# An antibody interface with the lysozyme inhibitor LprI

A surface that mixes exposed rings with charged and polar groups poses a chemical problem: a binder must cover the rings while replacing the hydrogen bonds that nearby groups made with water. The target here, a lysozyme inhibitor LprI N-terminal domain-containing protein from Sphingomonadales, presented such a site, with a phenylalanine, histidines and acidic residues on helices beside a lysine-bearing loop.

Target sequence: MSHTRILPAALLLGLGVCYTASAASEAPQAKVSPSFNCAKARAGSIDKVICASPELSQLDRDMDEDYMRAMAETPRAMWPDILAEQREFIRSRNKCMGIKKQRHHCIAFAYESRIQRLADWIDGSWQE

Starting antibody Fv: VH: QITLKESGPTLVKPTQTLTLTCTVSGFSLEEDVIHWIRQPPGKALEWLGVISGIDQNNYNAAFMSRLTITKDNSKNQVVLTMNNMDPVDTATYYCARIEGRIHGFEYWGQGTLVTVSS VL: DIQMTQSPSSLSASVGDRVTITCKASQDIRKLLAWYQQKPGKAPKLLIYDASSRATGVPDRFSGSGYGTDFTFTISSLQPEDIATYFCQQGHRFPRTFGQGTKLEIK

Numbering is sequential along each chain rather than following an antibody scheme. All structures and binding changes came from a prediction model's assessment of each interface, not from measurement.

## Light-chain CDR3 and the target helix

Light-chain Phe94Asp was predicted to destabilize the complex relative to the starting antibody, the first parent sequence. The phenylalanine had rested against target Phe109, Glu112 and Ser113, whereas the variant could not be placed reliably on the target. The swap probably removed useful aromatic packing while bringing a negative charge near Glu112.

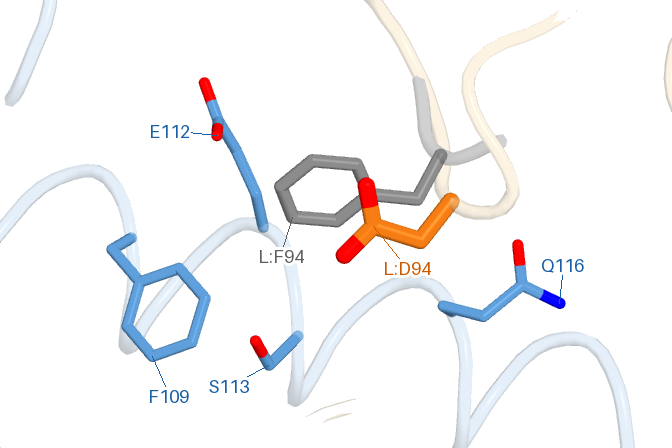
Light-chain Phe94Asp is shown near target Phe109, Glu112, Ser113 and Gln116, with the old side chain gray, the new one orange and target residues blue. In every panel, a dashed line is a polar contact in that particular model; the text follows the consensus of the predictions, so the two can differ.

Next door, light-chain Pro95Ser lowered predicted affinity. Proline had only grazed target Gln116, and the serine variant gave no dependable binding arrangement, so direct contacts explained little. Because proline restricts the backbone, it may have held the loop in a shape that presented its neighbours to the target.

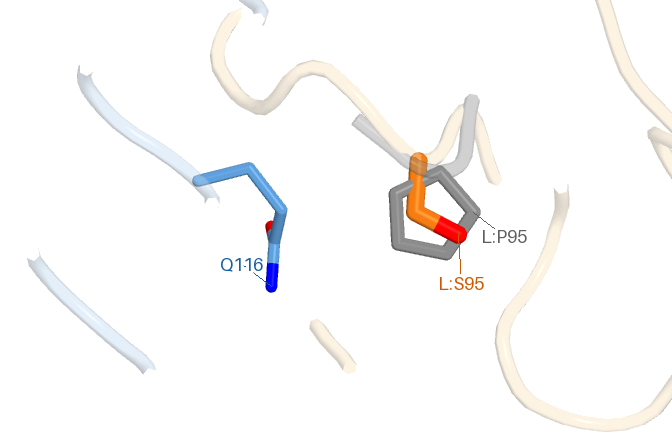
Light-chain Pro95Ser is shown near target Gln116, with the variant overlaid on the parent's pose.

## The heavy-chain loops around target His105 and Phe109

With heavy-chain His103Tyr, in CDR3, predicted affinity rose sharply. Histidine had touched and hydrogen-bonded to target Glu55. Tyrosine still lay against Glu55, but also reached target His105 and Ala108 and hydrogen-bonded to His104. The backbones of heavy-chain Gly100 and Ile102 gained hydrogen bonds to target His105, and heavy-chain Asn58 gained one to target Gln116, although heavy-chain Val33 lost its packing against His105. The longer, hydroxyl-tipped side chain seemed to seat the whole loop better, and this variant became the parent sequence.

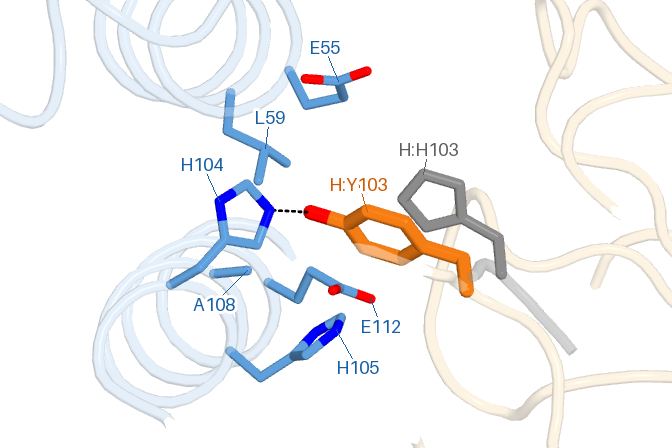
Heavy-chain His103Tyr is shown among target Glu55, His104, His105 and Ala108.

Heavy-chain Ile54Met, in CDR2, was disfavored by the calculation. Isoleucine had sat against target Lys95 and Cys106; methionine kept both contacts and added target Ile99. The contacts alone did not explain the decline, though immobilizing a flexible, unbranched side chain may have cost more than the extra reach returned.

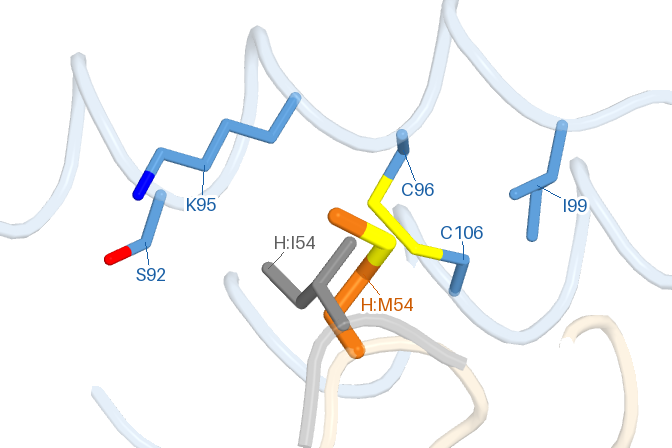
Heavy-chain Ile54Met is shown beside target Lys95, Ile99 and Cys106.

The heavy-chain Asn58Met variant was expected to be a much weaker binder. This CDR2 asparagine had leaned on target Phe109 while hydrogen-bonding to target Ser113 and Gln116. With methionine, the model found no trustworthy placement for the antibody. Methionine can cover a ring but cannot reproduce an amide's hydrogen bonds, which was the likely problem.

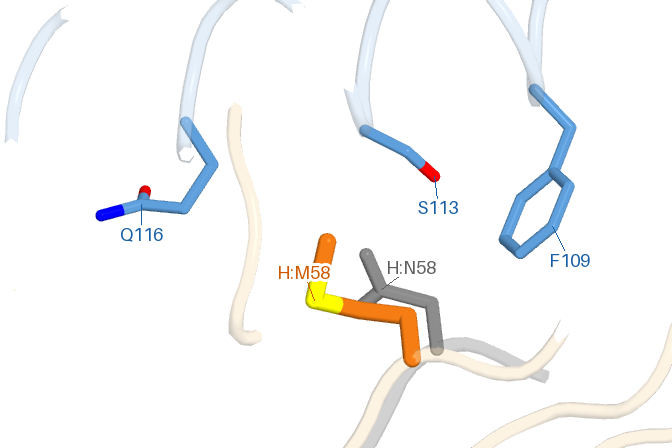
Heavy-chain Asn58Met is shown with target Phe109, Ser113 and Gln116.

Heavy-chain Gly100Ser, in CDR3, was expected to hurt. The glycine backbone had hydrogen-bonded to target His105, whereas serine merely brushed target Lys101, Gln102 and His105. Also lost were the hydrogen bond from heavy-chain Asp32 to target Gln102 and a salt bridge from light-chain Lys31 to target Glu55. Even a small side chain may have disturbed a close approach that glycine allowed.

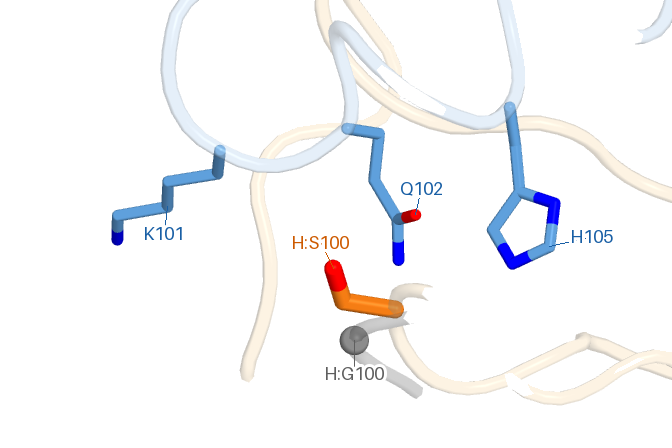
Heavy-chain Gly100Ser is shown near target Lys101, Gln102 and His105.

Predicted affinity fell steeply with heavy-chain Tyr103Phe. Removing just the hydroxyl eliminated the hydrogen bond to target His104, and the remaining ring no longer stayed against target Glu55, His105 or Ala108. The light-chain Lys31 salt bridge disappeared too. This suggested that the hydroxyl anchored the ring, so that the packing depended on a polar interaction.

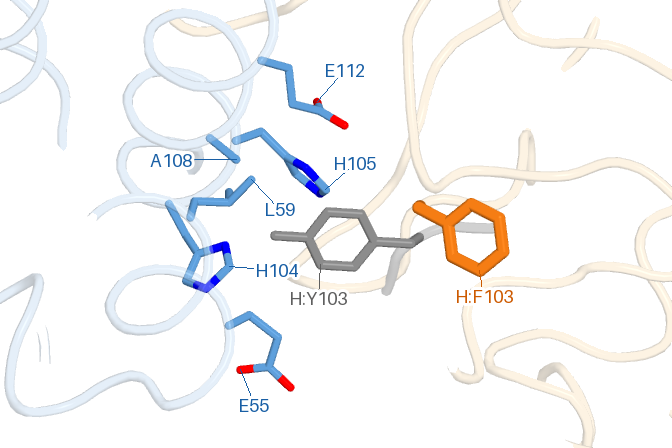
Heavy-chain Tyr103Phe is shown with target Glu55, His104, His105 and Ala108.

## The target's lysine loop and acidic helix

Heavy-chain Glu31Asp, in CDR1, was predicted to destabilize the complex. Glutamate had touched target Ile99 and hydrogen-bonded to the backbone of target Lys100 and Lys101. Aspartate kept only the Ile99 contact. The charge was unchanged, so a side chain shorter by one methylene probably just failed to reach the backbone.

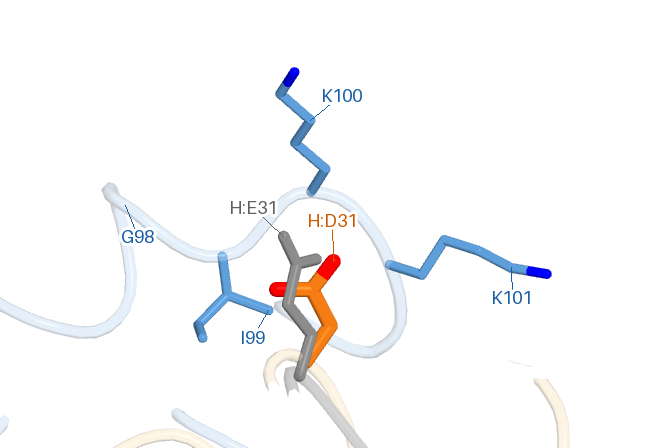
Heavy-chain Glu31Asp is shown beside target Ile99, Lys100 and Lys101.

The calculation disfavored heavy-chain Tyr103Asn. Asparagine hydrogen-bonded to target Glu55, but gave up tyrosine's packing and its bond to target His104. The backbone bond from heavy-chain Ile102 to target His105 and the light-chain Lys31 salt bridge also went. A small polar group apparently replaced only part of what tyrosine supplied.

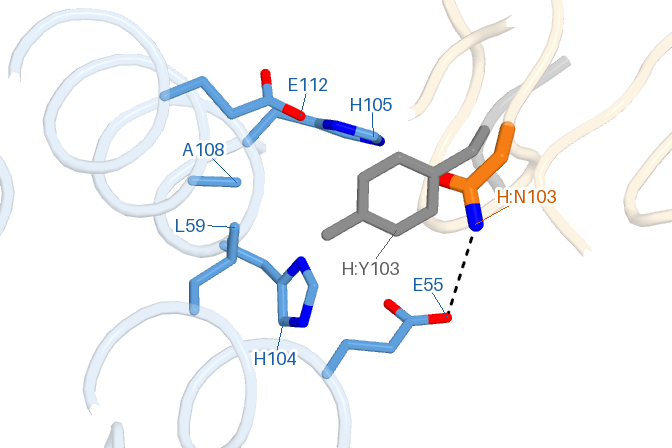
Heavy-chain Tyr103Asn is shown near target Glu55, His104, His105 and Ala108.

Light-chain Arg30Thr, in CDR1, left predicted affinity about the same. Arginine had lain along target Gln58 and formed a salt bridge with target Asp62. Threonine made no lasting contact, and the bridge from light-chain Lys31 to target Glu55 was lost as well. Salt bridges often barely repay the cost of shedding water, which may have been true of these. The parent sequence kept arginine.

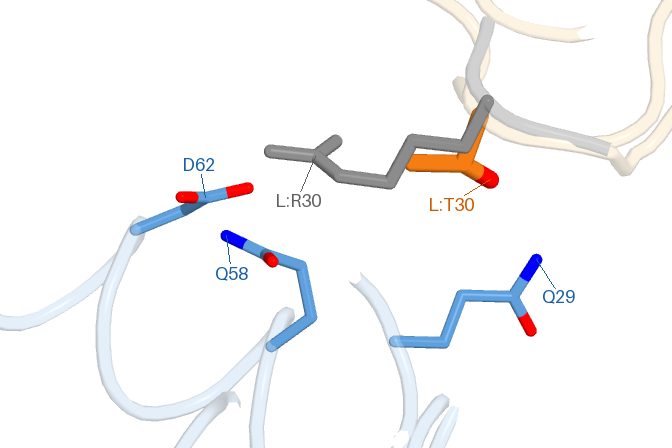
Light-chain Arg30Thr is shown with target Gln29, Gln58 and Asp62.

## Heavy-chain CDR2 beside target Lys95

Heavy-chain Gln56Glu was predicted to stabilize the complex. Both side chains hydrogen-bonded to target Ser92 and rested on target Phe109, so the local contacts did not explain the gain. Elsewhere, target Lys101 acquired a salt bridge with heavy-chain Asp32 and a hydrogen bond to the backbone of heavy-chain Ser28. The added negative charge may have suited this lysine-rich region, although glutamate formed no salt bridge itself. The swap joined heavy-chain Tyr103 in the parent sequence.

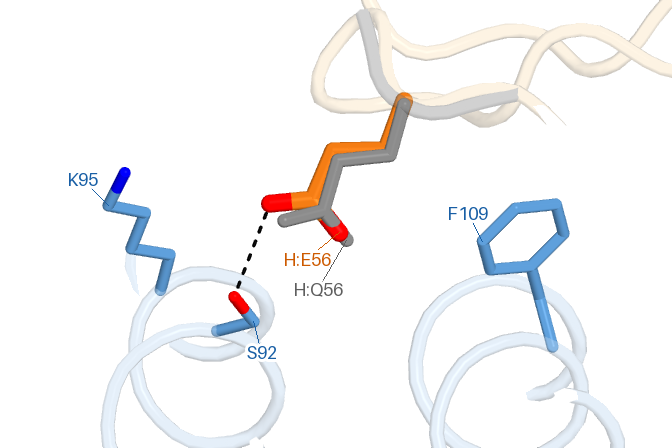
Heavy-chain Gln56Glu is shown beside target Ser92, Lys95 and Phe109.

Heavy-chain Ile54Leu was expected neither to help nor to hurt. In this parent, isoleucine touched target Lys95, Cys96 and Cys106. Leucine exchanged the Cys96 contact for target Ile99, and the heavy-chain Asp32 salt bridge was lost. Since methionine had reached the same residues yet fared worse, a branched side chain seemed to suit this position. Isoleucine was retained.

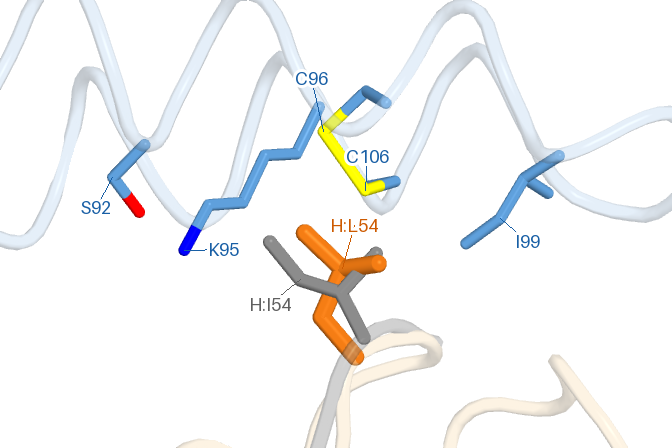
Heavy-chain Ile54Leu is shown among target Lys95, Cys96, Ile99 and Cys106.

## The surface around the target's histidines

Heavy-chain Ile98Tyr, in CDR3, was strongly disfavored by the calculation. Isoleucine had pressed against target His105 while its backbone hydrogen-bonded to target Gln102; tyrosine held no consistent contact. Heavy-chain Glu31 gained contacts with the target loop, but heavy-chain Gly100 lost its bond to target His105 and heavy-chain Glu56 left target Phe109. The bulky ring probably did not fit and shifted the surrounding loops.

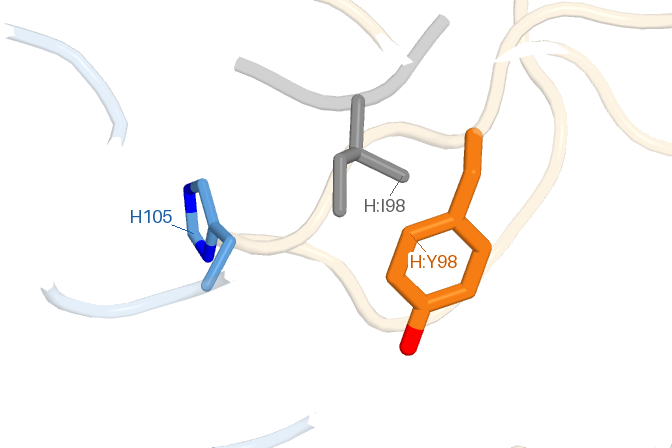
Heavy-chain Ile98Tyr is shown next to target His105.

Heavy-chain Tyr103Gln brought a large fall in predicted affinity. Tyrosine's bond to target His104 and its packing against His105 and Ala108 vanished, and glutamine found no stable partner. Heavy-chain Gly100 and Ile102 both lost their backbone bonds to target His105. Together with the histidine, phenylalanine and asparagine results, this implied that the position needed both a ring and a polar tip at tyrosine's reach.

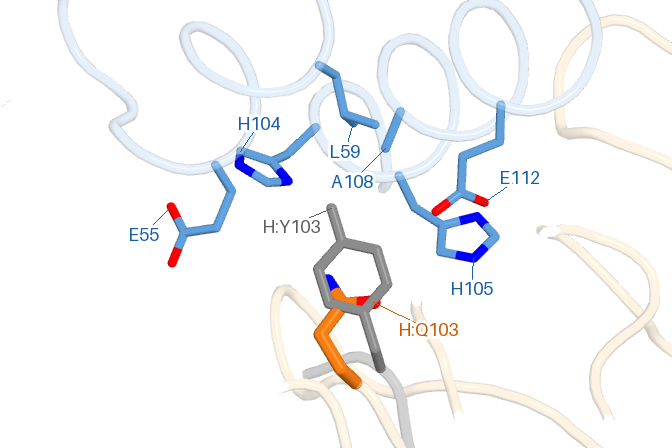
Heavy-chain Tyr103Gln is shown among target Glu55, His104, His105 and Ala108.

Heavy-chain Gly53Tyr, in CDR2, was expected to hurt considerably. Glycine had scarcely met target Ile99, whereas tyrosine spread across target Gln102, His105, Cys106 and Phe109. However, heavy-chain Glu31 lost target Ile99, heavy-chain Ile54 moved from target Cys106 to Ser92, and heavy-chain Ser28 lost its bond to target Lys101. The ring seemed to act as a wedge, making its own contacts at its neighbours' expense.

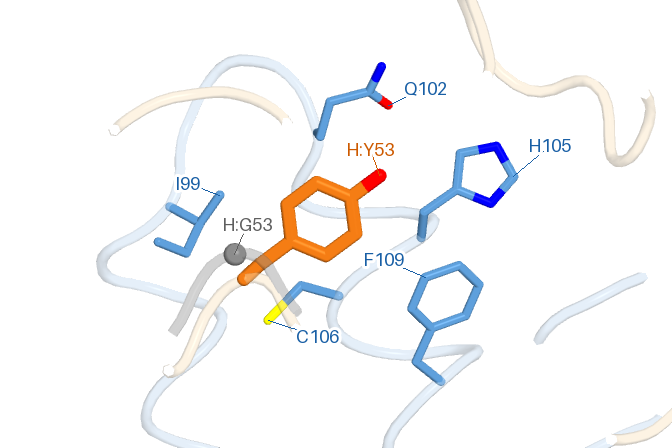
Heavy-chain Gly53Tyr is shown with target Ile99, Gln102, His105, Cys106 and Phe109.

The heavy-chain Val33Asn variant was expected to be a stronger binder. This CDR1 valine had only skimmed target Gln102 and His105, whereas asparagine settled against His105 and hydrogen-bonded to its backbone. Heavy-chain Glu31 and Gly100 gained hydrogen bonds to target Gln102, while target Lys101 traded its links to heavy-chain Ser28 and Asp32 for packing against heavy-chain Glu31. The small amide probably satisfied a backbone group that valine could not, without crowding the site. This swap was carried into the parent sequence.

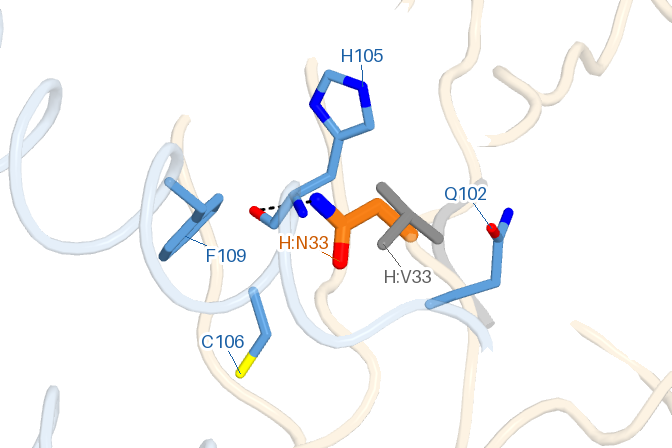
Heavy-chain Val33Asn is shown near target Gln102, His105, Cys106 and Phe109.

## The light chain against target Phe109 and Glu112

On this parent sequence, light-chain Phe94Asp was predicted to destabilize the complex severely. Phenylalanine had covered target Phe109 and Glu112, and with aspartate the binding arrangement was again uncertain. The heavy-chain gains apparently could not offset exchanging a ring for a carboxylate beside a target glutamate, so phenylalanine stayed.

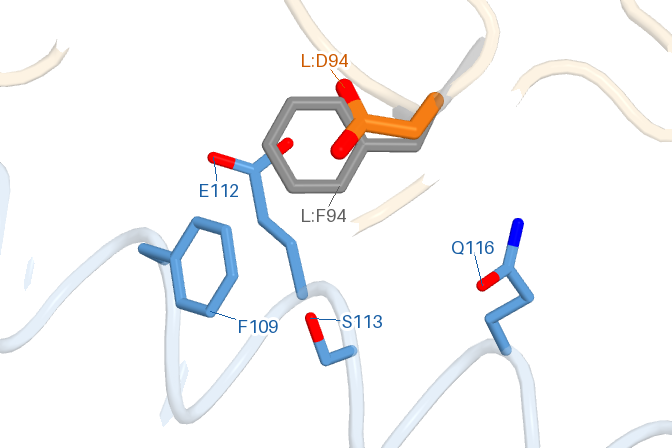
Light-chain Phe94Asp is shown near target Phe109, Glu112, Ser113 and Gln116, with the variant overlaid on the parent's pose.

## The whole interface

The best design combined heavy-chain Val33Asn, Gln56Glu and His103Tyr with an unchanged light chain. Its interface was modelled with confidence, and its predicted affinity was far above that of the starting antibody.

Best design: VH: QITLKESGPTLVKPTQTLTLTCTVSGFSLEEDNIHWIRQPPGKALEWLGVISGIDENNYNAAFMSRLTITKDNSKNQVVLTMNNMDPVDTATYYCARIEGRIYGFEYWGQGTLVTVSS VL: DIQMTQSPSSLSASVGDRVTITCKASQDIRKLLAWYQQKPGKAPKLLIYDASSRATGVPDRFSGSGYGTDFTFTISSLQPEDIATYFCQQGHRFPRTFGQGTKLEIK

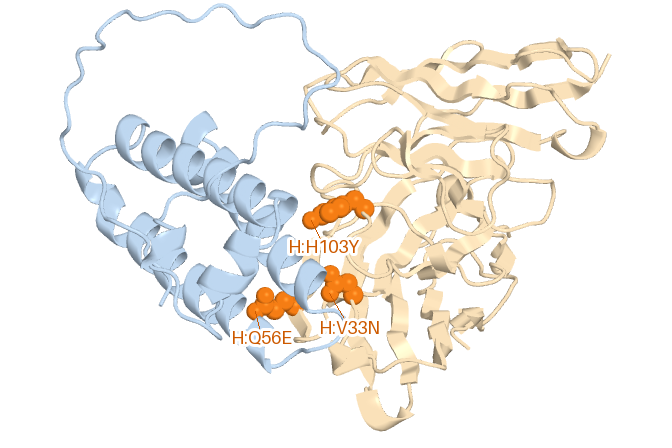
The whole complex is shown with the target pale blue, the antibody pale orange and the side chains that differ from the start as orange spheres.

Around target His104 and His105, the predictions favored close packing combined with well-placed hydrogen bonds. That meant heavy-chain Tyr103 with both ring and hydroxyl, the small amide of heavy-chain Asn33, and aliphatic heavy-chain Ile98. Around target Phe109, they favored aromatic light-chain Phe94, hydrogen-bonding heavy-chain Asn58 and acidic heavy-chain Glu56. They also preferred the reach of heavy-chain Glu31 toward the target loop, isoleucine or leucine at heavy-chain position 54, and proline at light-chain position 95, whereas the light-chain Arg30 salt bridge appeared dispensable.

The swaps to avoid, by these predictions, were those that placed an acid at light-chain position 94, enlarged heavy-chain Gly53, Ile98 or Gly100, or removed the hydrogen bonds of heavy-chain Glu31, Asn58 or Tyr103. Touching more of the target was not enough to raise predicted affinity; a side chain also had to suit its partners and leave room for its neighbours.